The target is a CobW C-terminal domain-containing protein from Rotaria.

Target sequence: MDIKYITLNSITIELVGEFDFDELDQLIIQILWNEQNTTQEIVRMKGVLCLRNEATYRILQAVGQMYEFISTNENHYDNLRNCFVVIGSNLNQDILIEQFRKCIK

Starting binder sequence: RLFRFFDRPPAASERLVVAESEEEARRLLEEFVREGRRRGYEVRVVEYREEDGRTAYLVFVRRPSEEYYQPVFFDSLPPQ

The predicted pose of the binder on its target:
């Protein structure tokens, strides 16, 4: 019986622009449930989100497969851009950046 | 041994601080804010409440040479 050692790594994703909420929501589900059957496993995620048609930013929190969007009273015009901290195993920053970028409008 | 966040580009793991309690999260937050301001950084703290009622903090930091704020999250473990 082999004992597997899984190394967690952390990445940051930073993007300028505003997300479409429905597309972003679908992407979060896709990556947290690993619907593309990759070796990537996301354990935890936190983010600051600028959404289309919303003057204030939201906070994304994910633990395992559970996530929530938290509203704030803070405008996202304070020299802020989208920023995500992602913790997991076998993370590919370039792929994740491209997936999130496709949700920017 | 304070936060290396201020000495070099921060690692992703340094952008999320998870404390064992809400009290410790606030203490670590206060140390982080004090050190950032001592170094002349612009520091903004946003307090928010998670759905389970725990208080968490989002801290925006901007170095003198930076255009955009960088976020740092201070969370705590849920009780039991």
């Amino acid at each position: 019986m082999d004992i597997k050692y899984i190394t967690l790594n952390s990445i940051t994703i930073e993007l300028v622009g505003e997300f479409d909420f429905d597309e972003l929501d679908q992407l979060i589900i896709q990556i947290l449930w690993n619907e593309q059957n990759t070796t990537q496993e996301i354990v935890r995620m936190k983010g600051v989100l600028c959404l289309r048609n919303e003057a204030t930013y939201r906070i994304l929190q994910a633990v395992g497969q559970m996530y929530e969007f938290i509203s704030t009273n803070e405008n996202h015009y304070d020299n802020l851009r989208n920023c995500f901290v992602v913790i997991g195993s076998n993370l590919n920053q370039d792929i994740l950046i491209e997936q999130f970028r496709k949700c920017i409008k | 041994r304070l936060f290396r966040f201020f000495d070099r580009p921060p690692a992703a793991s340094e952008r999320l601080v998870v404390a064992e309690s809400e009290e410790e999260a606030r203490r670590l937050l206060e140390e982080f804010v004090r050190e950032g301001r001592r170094r002349g950084y612009e520091v903004r703290v946003v307090e928010y409440r998670e759905e389970d009622g725990r208080t968490a903090y989002l801290v925006f930091v901007r170095r003198p040479s930076e255009e955009y704020y960088q976020p740092v999250f201070f969370d705590s473990l849920p009780p039991q």

Every structure and binding outcome described here is a computational prediction rather than a measurement.

The first variant mutates the binder at one position, Tyr69→Trp, which probably leaves it binding more tightly, according to the prediction. Both the old and the new loop residue rest against the target's Asn79 and share a backbone-to-backbone hydrogen bond with it. Elsewhere, binder Asp75 settles against target Lys46, while binder Phe73 loses touch with target Ile59. The larger ring may cover more surface, but the contacts offer no clear explanation. This variant becomes the working design.

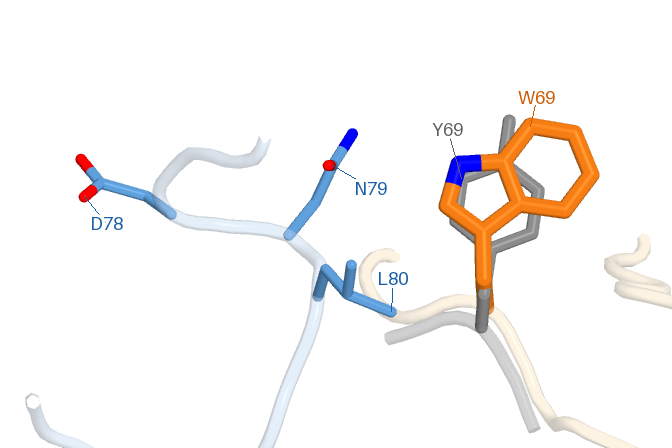
Tyr69→Trp, with the old side chain in gray, the new one in orange, and the target's Asp78, Asn79 and Leu80 in blue. In every panel, a dashed line is a polar contact in that particular model; only those that persist from model to model count as bonds in the text.

The Leu16→Asn variant is compared with the working design, and its predicted binding is worse. Leucine, on the binder's first strand, lies against target Lys46; asparagine gives this up for a hydrogen bond to target Arg44. Lysine has a long hydrocarbon stem beneath its charge, and covering that stem may be worth more than a polar bond that must compete with water. Leu16 stays.

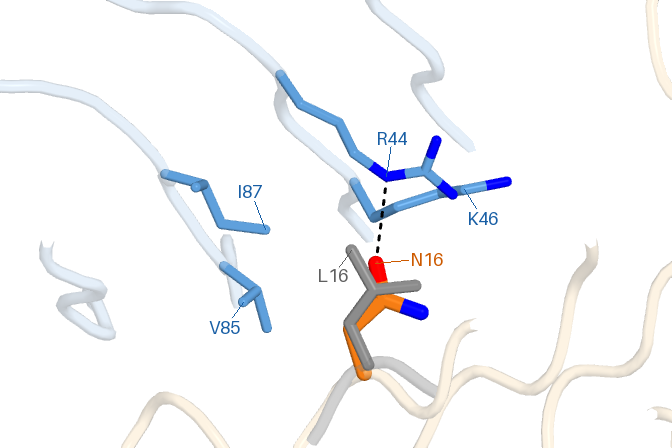
Leu16→Asn beside the target's Arg44, Lys46, Val85 and Ile87.

Note on Arg15→Phe, Val46→Ala, Arg49→Leu and Tyr68→Trp: predicted binding goes down. Phe15 spreads over target Cys83, Phe84 and Val85 but cannot keep arginine's salt bridge to target Glu14. Ala46 hardly reaches target Glu74, where valine rests, and Leu49 gives up a marginal contact. Trp68 adds target Val16 and Leu80 to its neighbours. The new nonpolar contacts apparently fail to repay the losses, though no single mutation can be blamed, and none is kept.

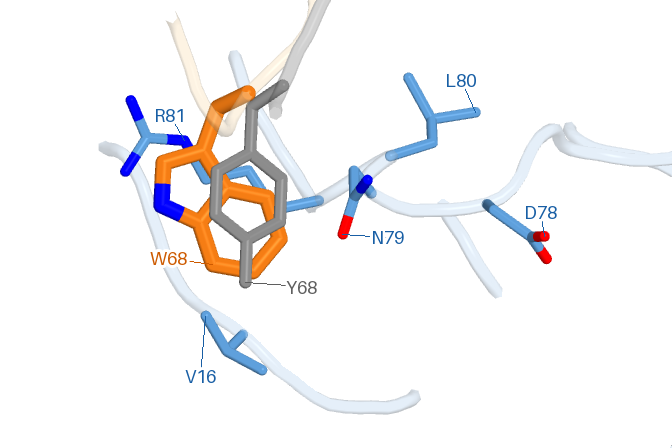
Tyr68→Trp among the target's Val16, Asn79, Leu80 and Arg81.

Together, Glu51→His and Glu67→Tyr are predicted to leave the binder holding the target more tightly. Binder Glu51 makes a backbone hydrogen bond to target Glu68, at the price of bringing like charges together. Histidine keeps the bond without the negative charge. In another loop, binder Glu67 only grazes target Asn79, whereas tyrosine lies against it and makes a backbone hydrogen bond. Binder Leu16 and Val18 also gain contact with target Ile87 and Arg44, respectively. Relief of repulsion, better packing or both could be responsible, and both mutations enter the working design.

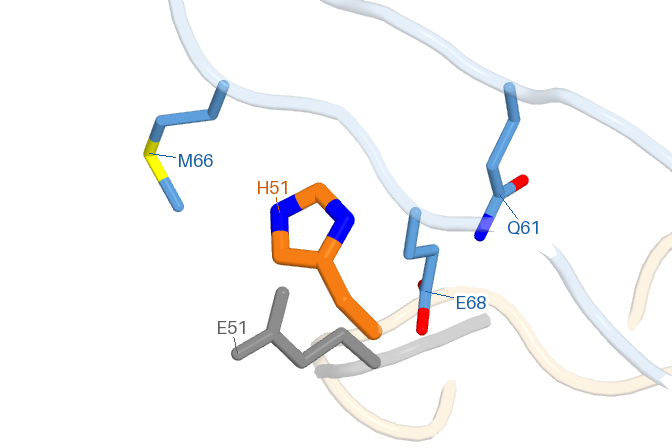
Glu51→His near the target's Gln61, Met66 and Glu68.

The variant with Arg15→Gly, Leu16→Val, Tyr67→Leu and Tyr68→Phe is set against the working design, and its computed binding is far worse. Gly15 loses the salt bridge to target Glu14, and nearby binder Ala12 comes away from target Ser10, Ile11 and Thr12, suggesting that a flexible glycine loosens this loop. Leu67 keeps the backbone bond to target Asn79 but not the packing. Val16 still meets target Lys46, and Phe68 keeps tyrosine's partners. The variant is dropped.

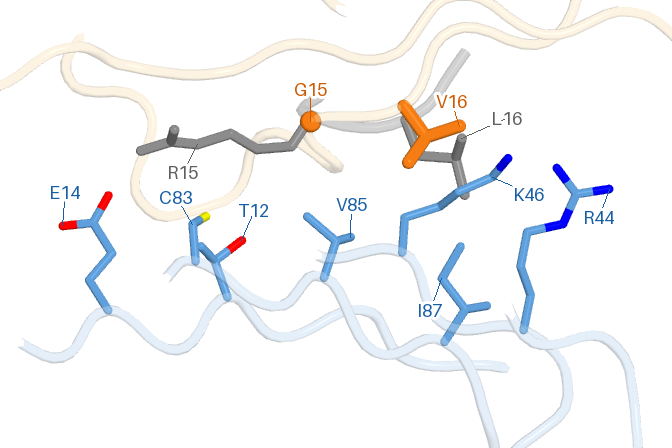
Leu16→Val and Arg15→Gly with the target's Thr12, Glu14, Lys46 and Val85.

Note on Tyr48→Ser: modelled binding falls. From the binder's second strand, tyrosine lays its ring on target Ile59 and Ile70 and hydrogen-bonds to target Lys46. Serine bonds to target Gln61 instead and leaves the isoleucines, while binder His51 loses its backbone bond to target Glu68. Because this mutation comes alone, it is good evidence that the site suits a large ring with a polar tip. Tyr48 is retained.

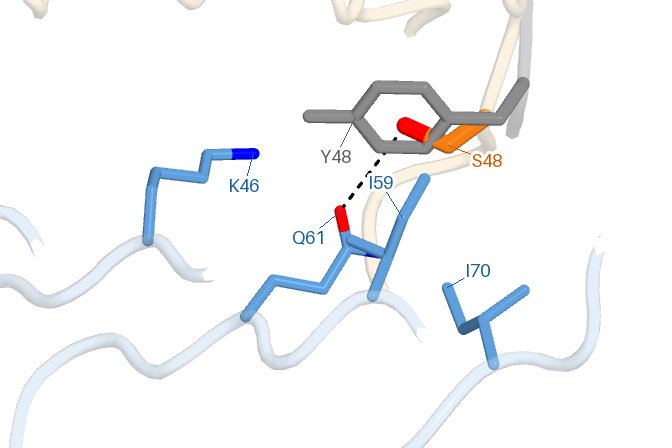
Tyr48→Ser facing the target's Lys46, Ile59, Gln61 and Ile70.

Ala56→Ser is expected to leave the binder attached about as tightly as before. Alanine, on the third strand, has no lasting contact with the target, and serine only brushes target Lys46. A small hydroxyl at the fringe of the interface seems to have little to offer, and the working design keeps alanine.

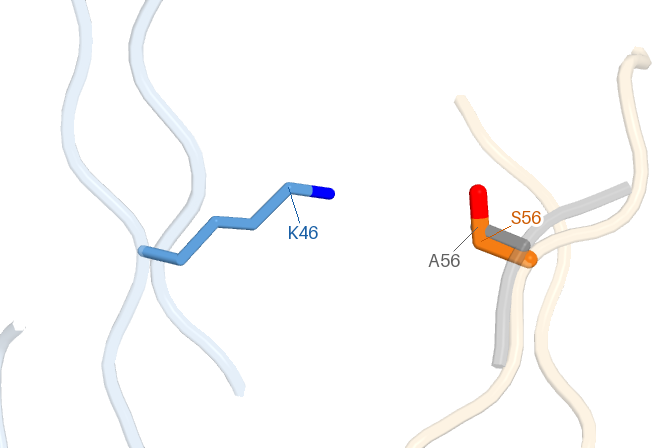
Ala56→Ser near the target's Lys46.

The variant carrying Ala12→Thr, Val46→Ala, Arg49→Lys and His51→Lys is judged far worse than the working design in predicted binding. It cannot be placed reliably on the target, so there are no new contacts to interpret. In the working design, Ala12 fits against the target strand from Ser10 to Thr12, Val46 meets target Glu74, and His51 bonds to target Glu68. A branched threonine might crowd that strand, but this is conjecture. None of these mutations is adopted.

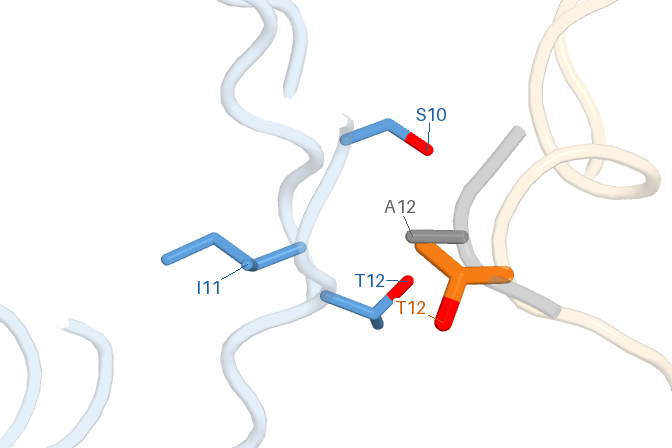
Ala12→Thr alongside the target's Ser10, Ile11 and Thr12.

Note on Val46→Asn, Tyr68→Arg, Pro71→Tyr and Asp75→Glu: predicted binding drops sharply. Arg68 leaves target Asn79 and puts a positive charge beside target Arg81, while Asn46 only skims target Glu74. The other changes look harmless locally: Tyr71 reaches target Val48 and bonds to the backbone of target Cys83, and Glu75 preserves the salt bridges to target Arg44 and Lys46. Repulsion and lost packing are plausible causes, and the working design stands.

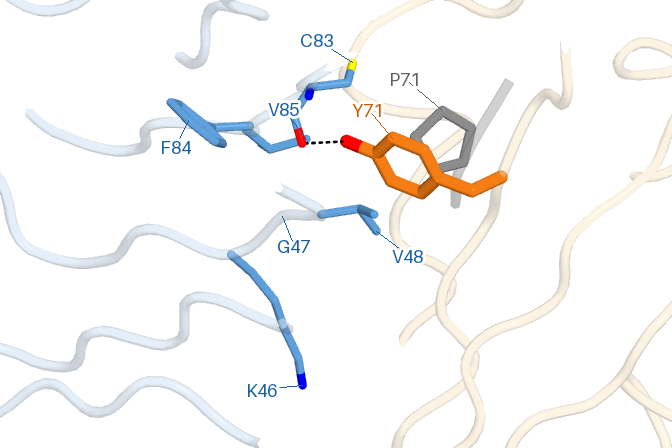
Pro71→Tyr with the target's Val48, Cys83, Phe84 and Val85.

In the model, Ala25→Gln probably leaves binding about as tight as it was. The position lies on a binder helix, and neither side chain keeps contact with the target. Binder Val18 leaves target Arg44, and the binder's own Arg44 loses a hydrogen bond to target Tyr77, so some contacts can apparently lapse at little cost. Ala25 remains.

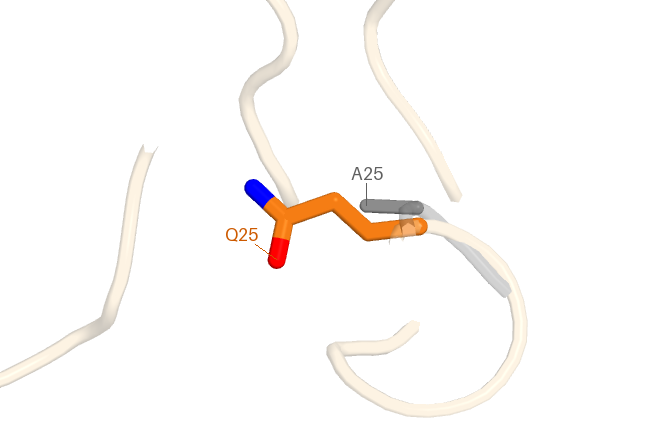
Ala25→Gln, with no target residue close enough to be drawn.

The Arg15→Tyr, Leu28→Phe, Tyr68→Glu and Asp75→Ala variant is weighed against the working design, and its computed binding is much worse. Ala75 forfeits the salt bridges to target Arg44 and Lys46, and Tyr15 replaces the salt bridge to target Glu14 with a hydrogen bond and packing. Phe28 sits outside the interface. New salt bridges do form, from binder Glu68 to target Arg81 and from binder Glu50 to target Arg44, which suggests that charge pairs are not freely interchangeable. The variant is set aside.

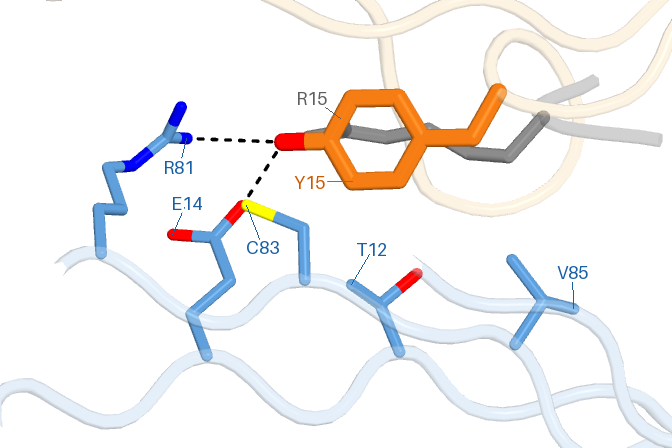
Arg15→Tyr beside the target's Thr12, Glu14 and Val85.

Note on Tyr48→Phe with Glu50→Arg: expected binding goes down steeply. Phenylalanine still covers target Ile59 and Ile70 but lacks the hydroxyl that bonds to target Lys46. Arg50 turns a salt bridge with the same lysine into a meeting of positive charges. Their effects cannot be separated, but both mutations take a polar partner from this lysine, a likely reason for the loss. Neither is kept.

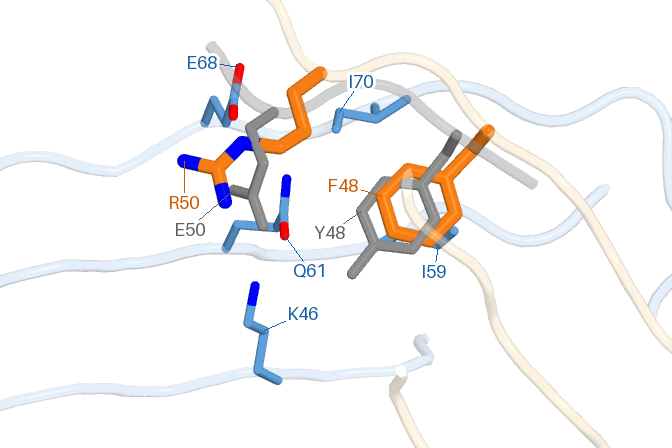
Tyr48→Phe and Glu50→Arg around the target's Lys46, Ile59, Gln61 and Ile70.

Arg49→Met is predicted to leave the binder gripping the target about as tightly. Arginine makes only glancing contact with target Gln61 and Ile70, and methionine with the isoleucine alone. Side chains along a strand alternate between its faces, which may explain why this position is tolerant while binder Tyr48 and Glu50 are closely engaged. The working design is unchanged.

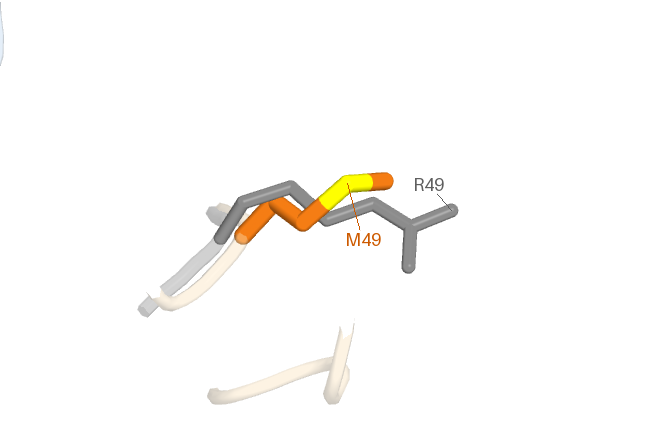
Arg49→Met, with no target residue near enough to appear.

The variant combining Arg49→Lys, Phe60→Leu, Arg62→Lys and Pro71→Leu is compared with the working design, and its predicted binding is better. On the fourth strand, Leu71 keeps proline's contact with target Cys83 and adds target Val48, from which the smaller Leu60 withdraws while also loosening its hold on target Tyr57 and Leu80. Lys49 makes a backbone hydrogen bond to target Gln61, and Lys62 stays peripheral. Binder Trp69 gains a hydrogen bond to target Asn79 and packing against target Leu80. One reading is that the nonpolar side chains share this patch more comfortably, with leucine also suiting a strand better than proline. The credit belongs to the group, and all four mutations are carried forward.

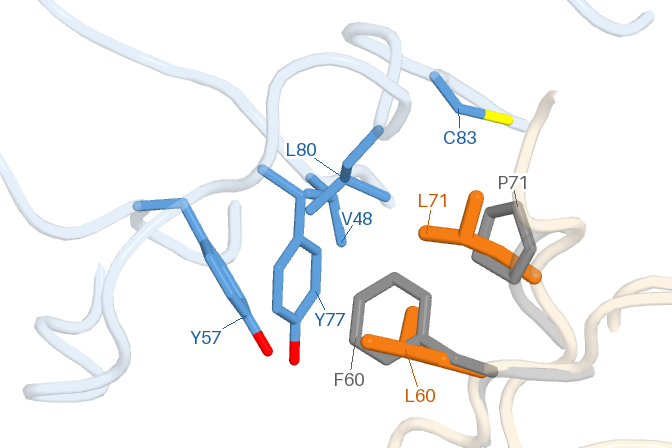
Phe60→Leu and Pro71→Leu over the target's Val48, Tyr57, Leu80 and Cys83.

Note on Ser13→Ala, Arg15→Ile, Leu58→Phe and Tyr67→Pro: modelled binding falls a long way. No dependable arrangement of the complex emerges, so only the old contacts can guide us. Ser13 is marginal, but Arg15 pairs with target Glu14, Leu58 nestles among target Val48, Tyr57 and Ile59, and Tyr67 holds target Asn79. Lost charge, a crowding ring or proline's constrained backbone could each contribute. The variant is discarded.

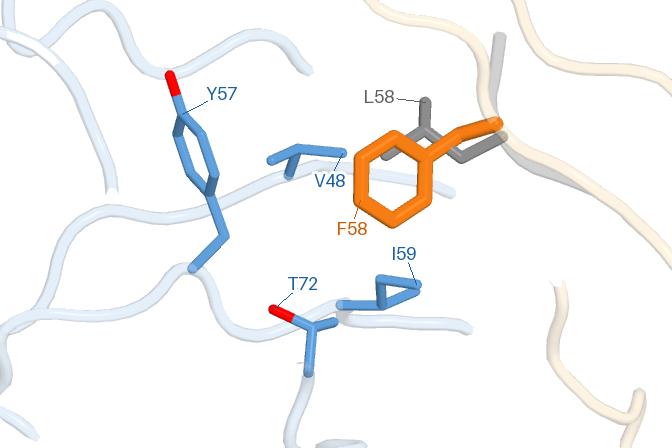
Leu58→Phe with the target's Val48, Tyr57, Ile59 and Thr72.

Ala12→Ser, Glu50→Gln, Leu71→Met and Asp75→Leu are expected to leave the binder bound far less tightly. Again, its placement on the target is too uncertain to read. The mutations remove the acids that pair with target Lys46 and Arg44, and alter the residues lying against target Ser10 and Ile11 and against target Val48 and Cys83. Leaving the basic patch without those partners is a reasonable but unproven explanation. The working design stays as it is.

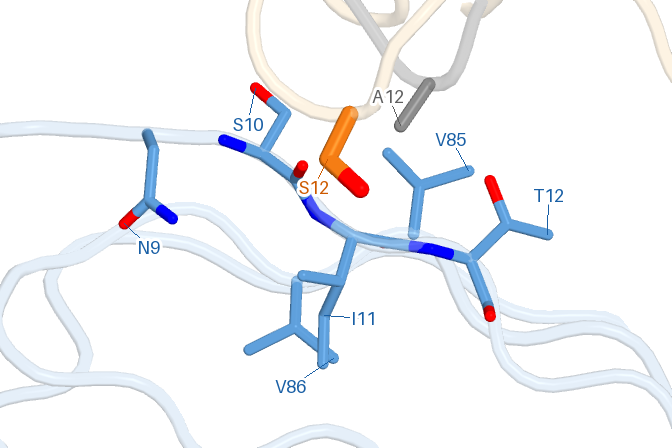
Ala12→Ser, with the variant laid onto the earlier design's pose, near the target's Ser10, Ile11 and Thr12.

The His51→Glu, Asp52→Asn, Tyr67→Pro and Asp75→Ile variant is judged much worse than the working design in computed binding. Glu51 loses the backbone bond and packing with target Glu68, and Pro67 loses the same kinds of contact with target Asn79. Ile75 cannot form the salt bridges to target Arg44 and Lys46, while position 52 stays clear of the target. Several separate attachments thus weaken at once, which may account for the size of the drop. Nothing is carried forward.

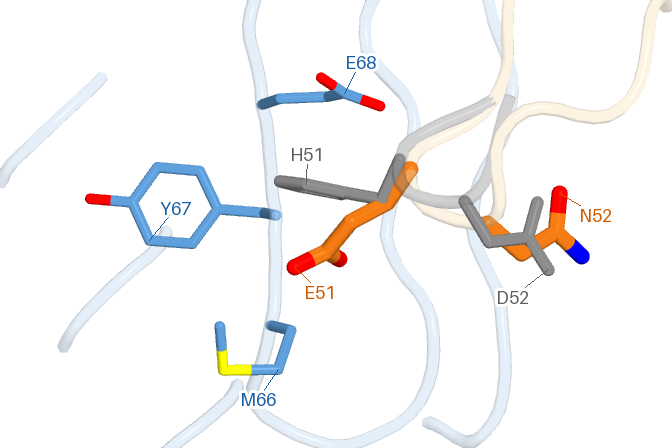
His51→Glu and Asp52→Asn near the target's Met66, Tyr67 and Glu68.

Note on Leu16→Ile, Val46→Leu, Lys49→Arg and Tyr67→Asp: predicted binding goes down greatly. Ile16 and Leu46 keep their partners and add target Val85 and Thr72, respectively, but Arg49 loses the backbone bond to target Gln61. Asp67 retains its backbone bond to target Asn79 without the ring's packing, and binder Trp69 loses its hydrogen bonds to that asparagine. Binder Arg44 also parts from target Glu74. Disturbance of the binder's aromatic loop is a plausible cause, and the variant is not kept.

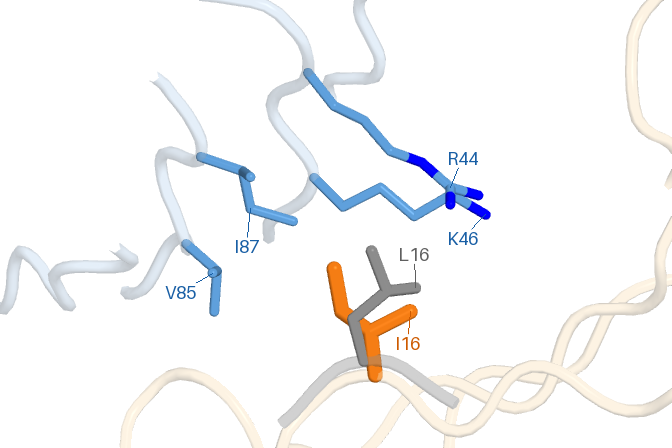
Leu16→Ile beside the target's Arg44, Lys46, Val85 and Ile87.

The best design overall carries Arg49→Lys, Glu51→His, Phe60→Leu, Arg62→Lys, Glu67→Tyr, Tyr69→Trp and Pro71→Leu. It is predicted to bind far better than the starting binder, and its interface is modelled with confidence.

Final binder sequence: RLFRFFDRPPAASERLVVAESEEEARRLLEEFVREGRRRGYEVRVVEYKEHDGRTAYLVLVKRPSEYYWQLVFFDSLPPQ

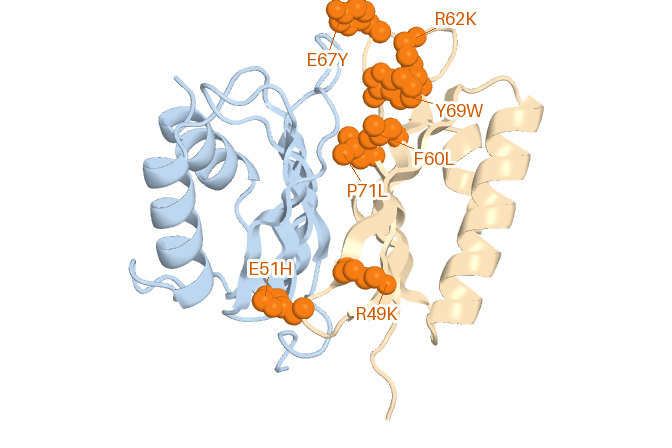
The whole final complex, with the target in pale blue, the binder in pale orange, and side chains that differ from the start as orange spheres.

The predictions favor a binder that surrounds the target's Lys46 with complementary chemistry: acids at binder positions 50 and 75, the latter also pairing with target Arg44, a tyrosine at 48, and nonpolar Leu16 and Phe73 alongside. Single mutations support Leu16 and Tyr48, while the case for the acids rests on combined changes. Over the target's Val48, Tyr57, Ile59 and Cys83, the favored arrangement has leucines at binder positions 58 and 71, with Leu60 at the margin.

Around this centre, the predictions favor aromatic residues at binder positions 67 to 69, with tryptophan at 69, against the target loop from Asn79 to Arg81. The best design also keeps a small Ala12 against the target strand, Arg15 opposite target Glu14, Val46 against target Glu74, and histidine in place of an acid at 51, beside target Glu68. The changes to avoid, on this computed evidence, are placing positive charges next to target Lys46 or Arg81, removing the established salt bridges, and trading well-seated nonpolar or aromatic side chains for small polar ones, even when a new hydrogen bond results.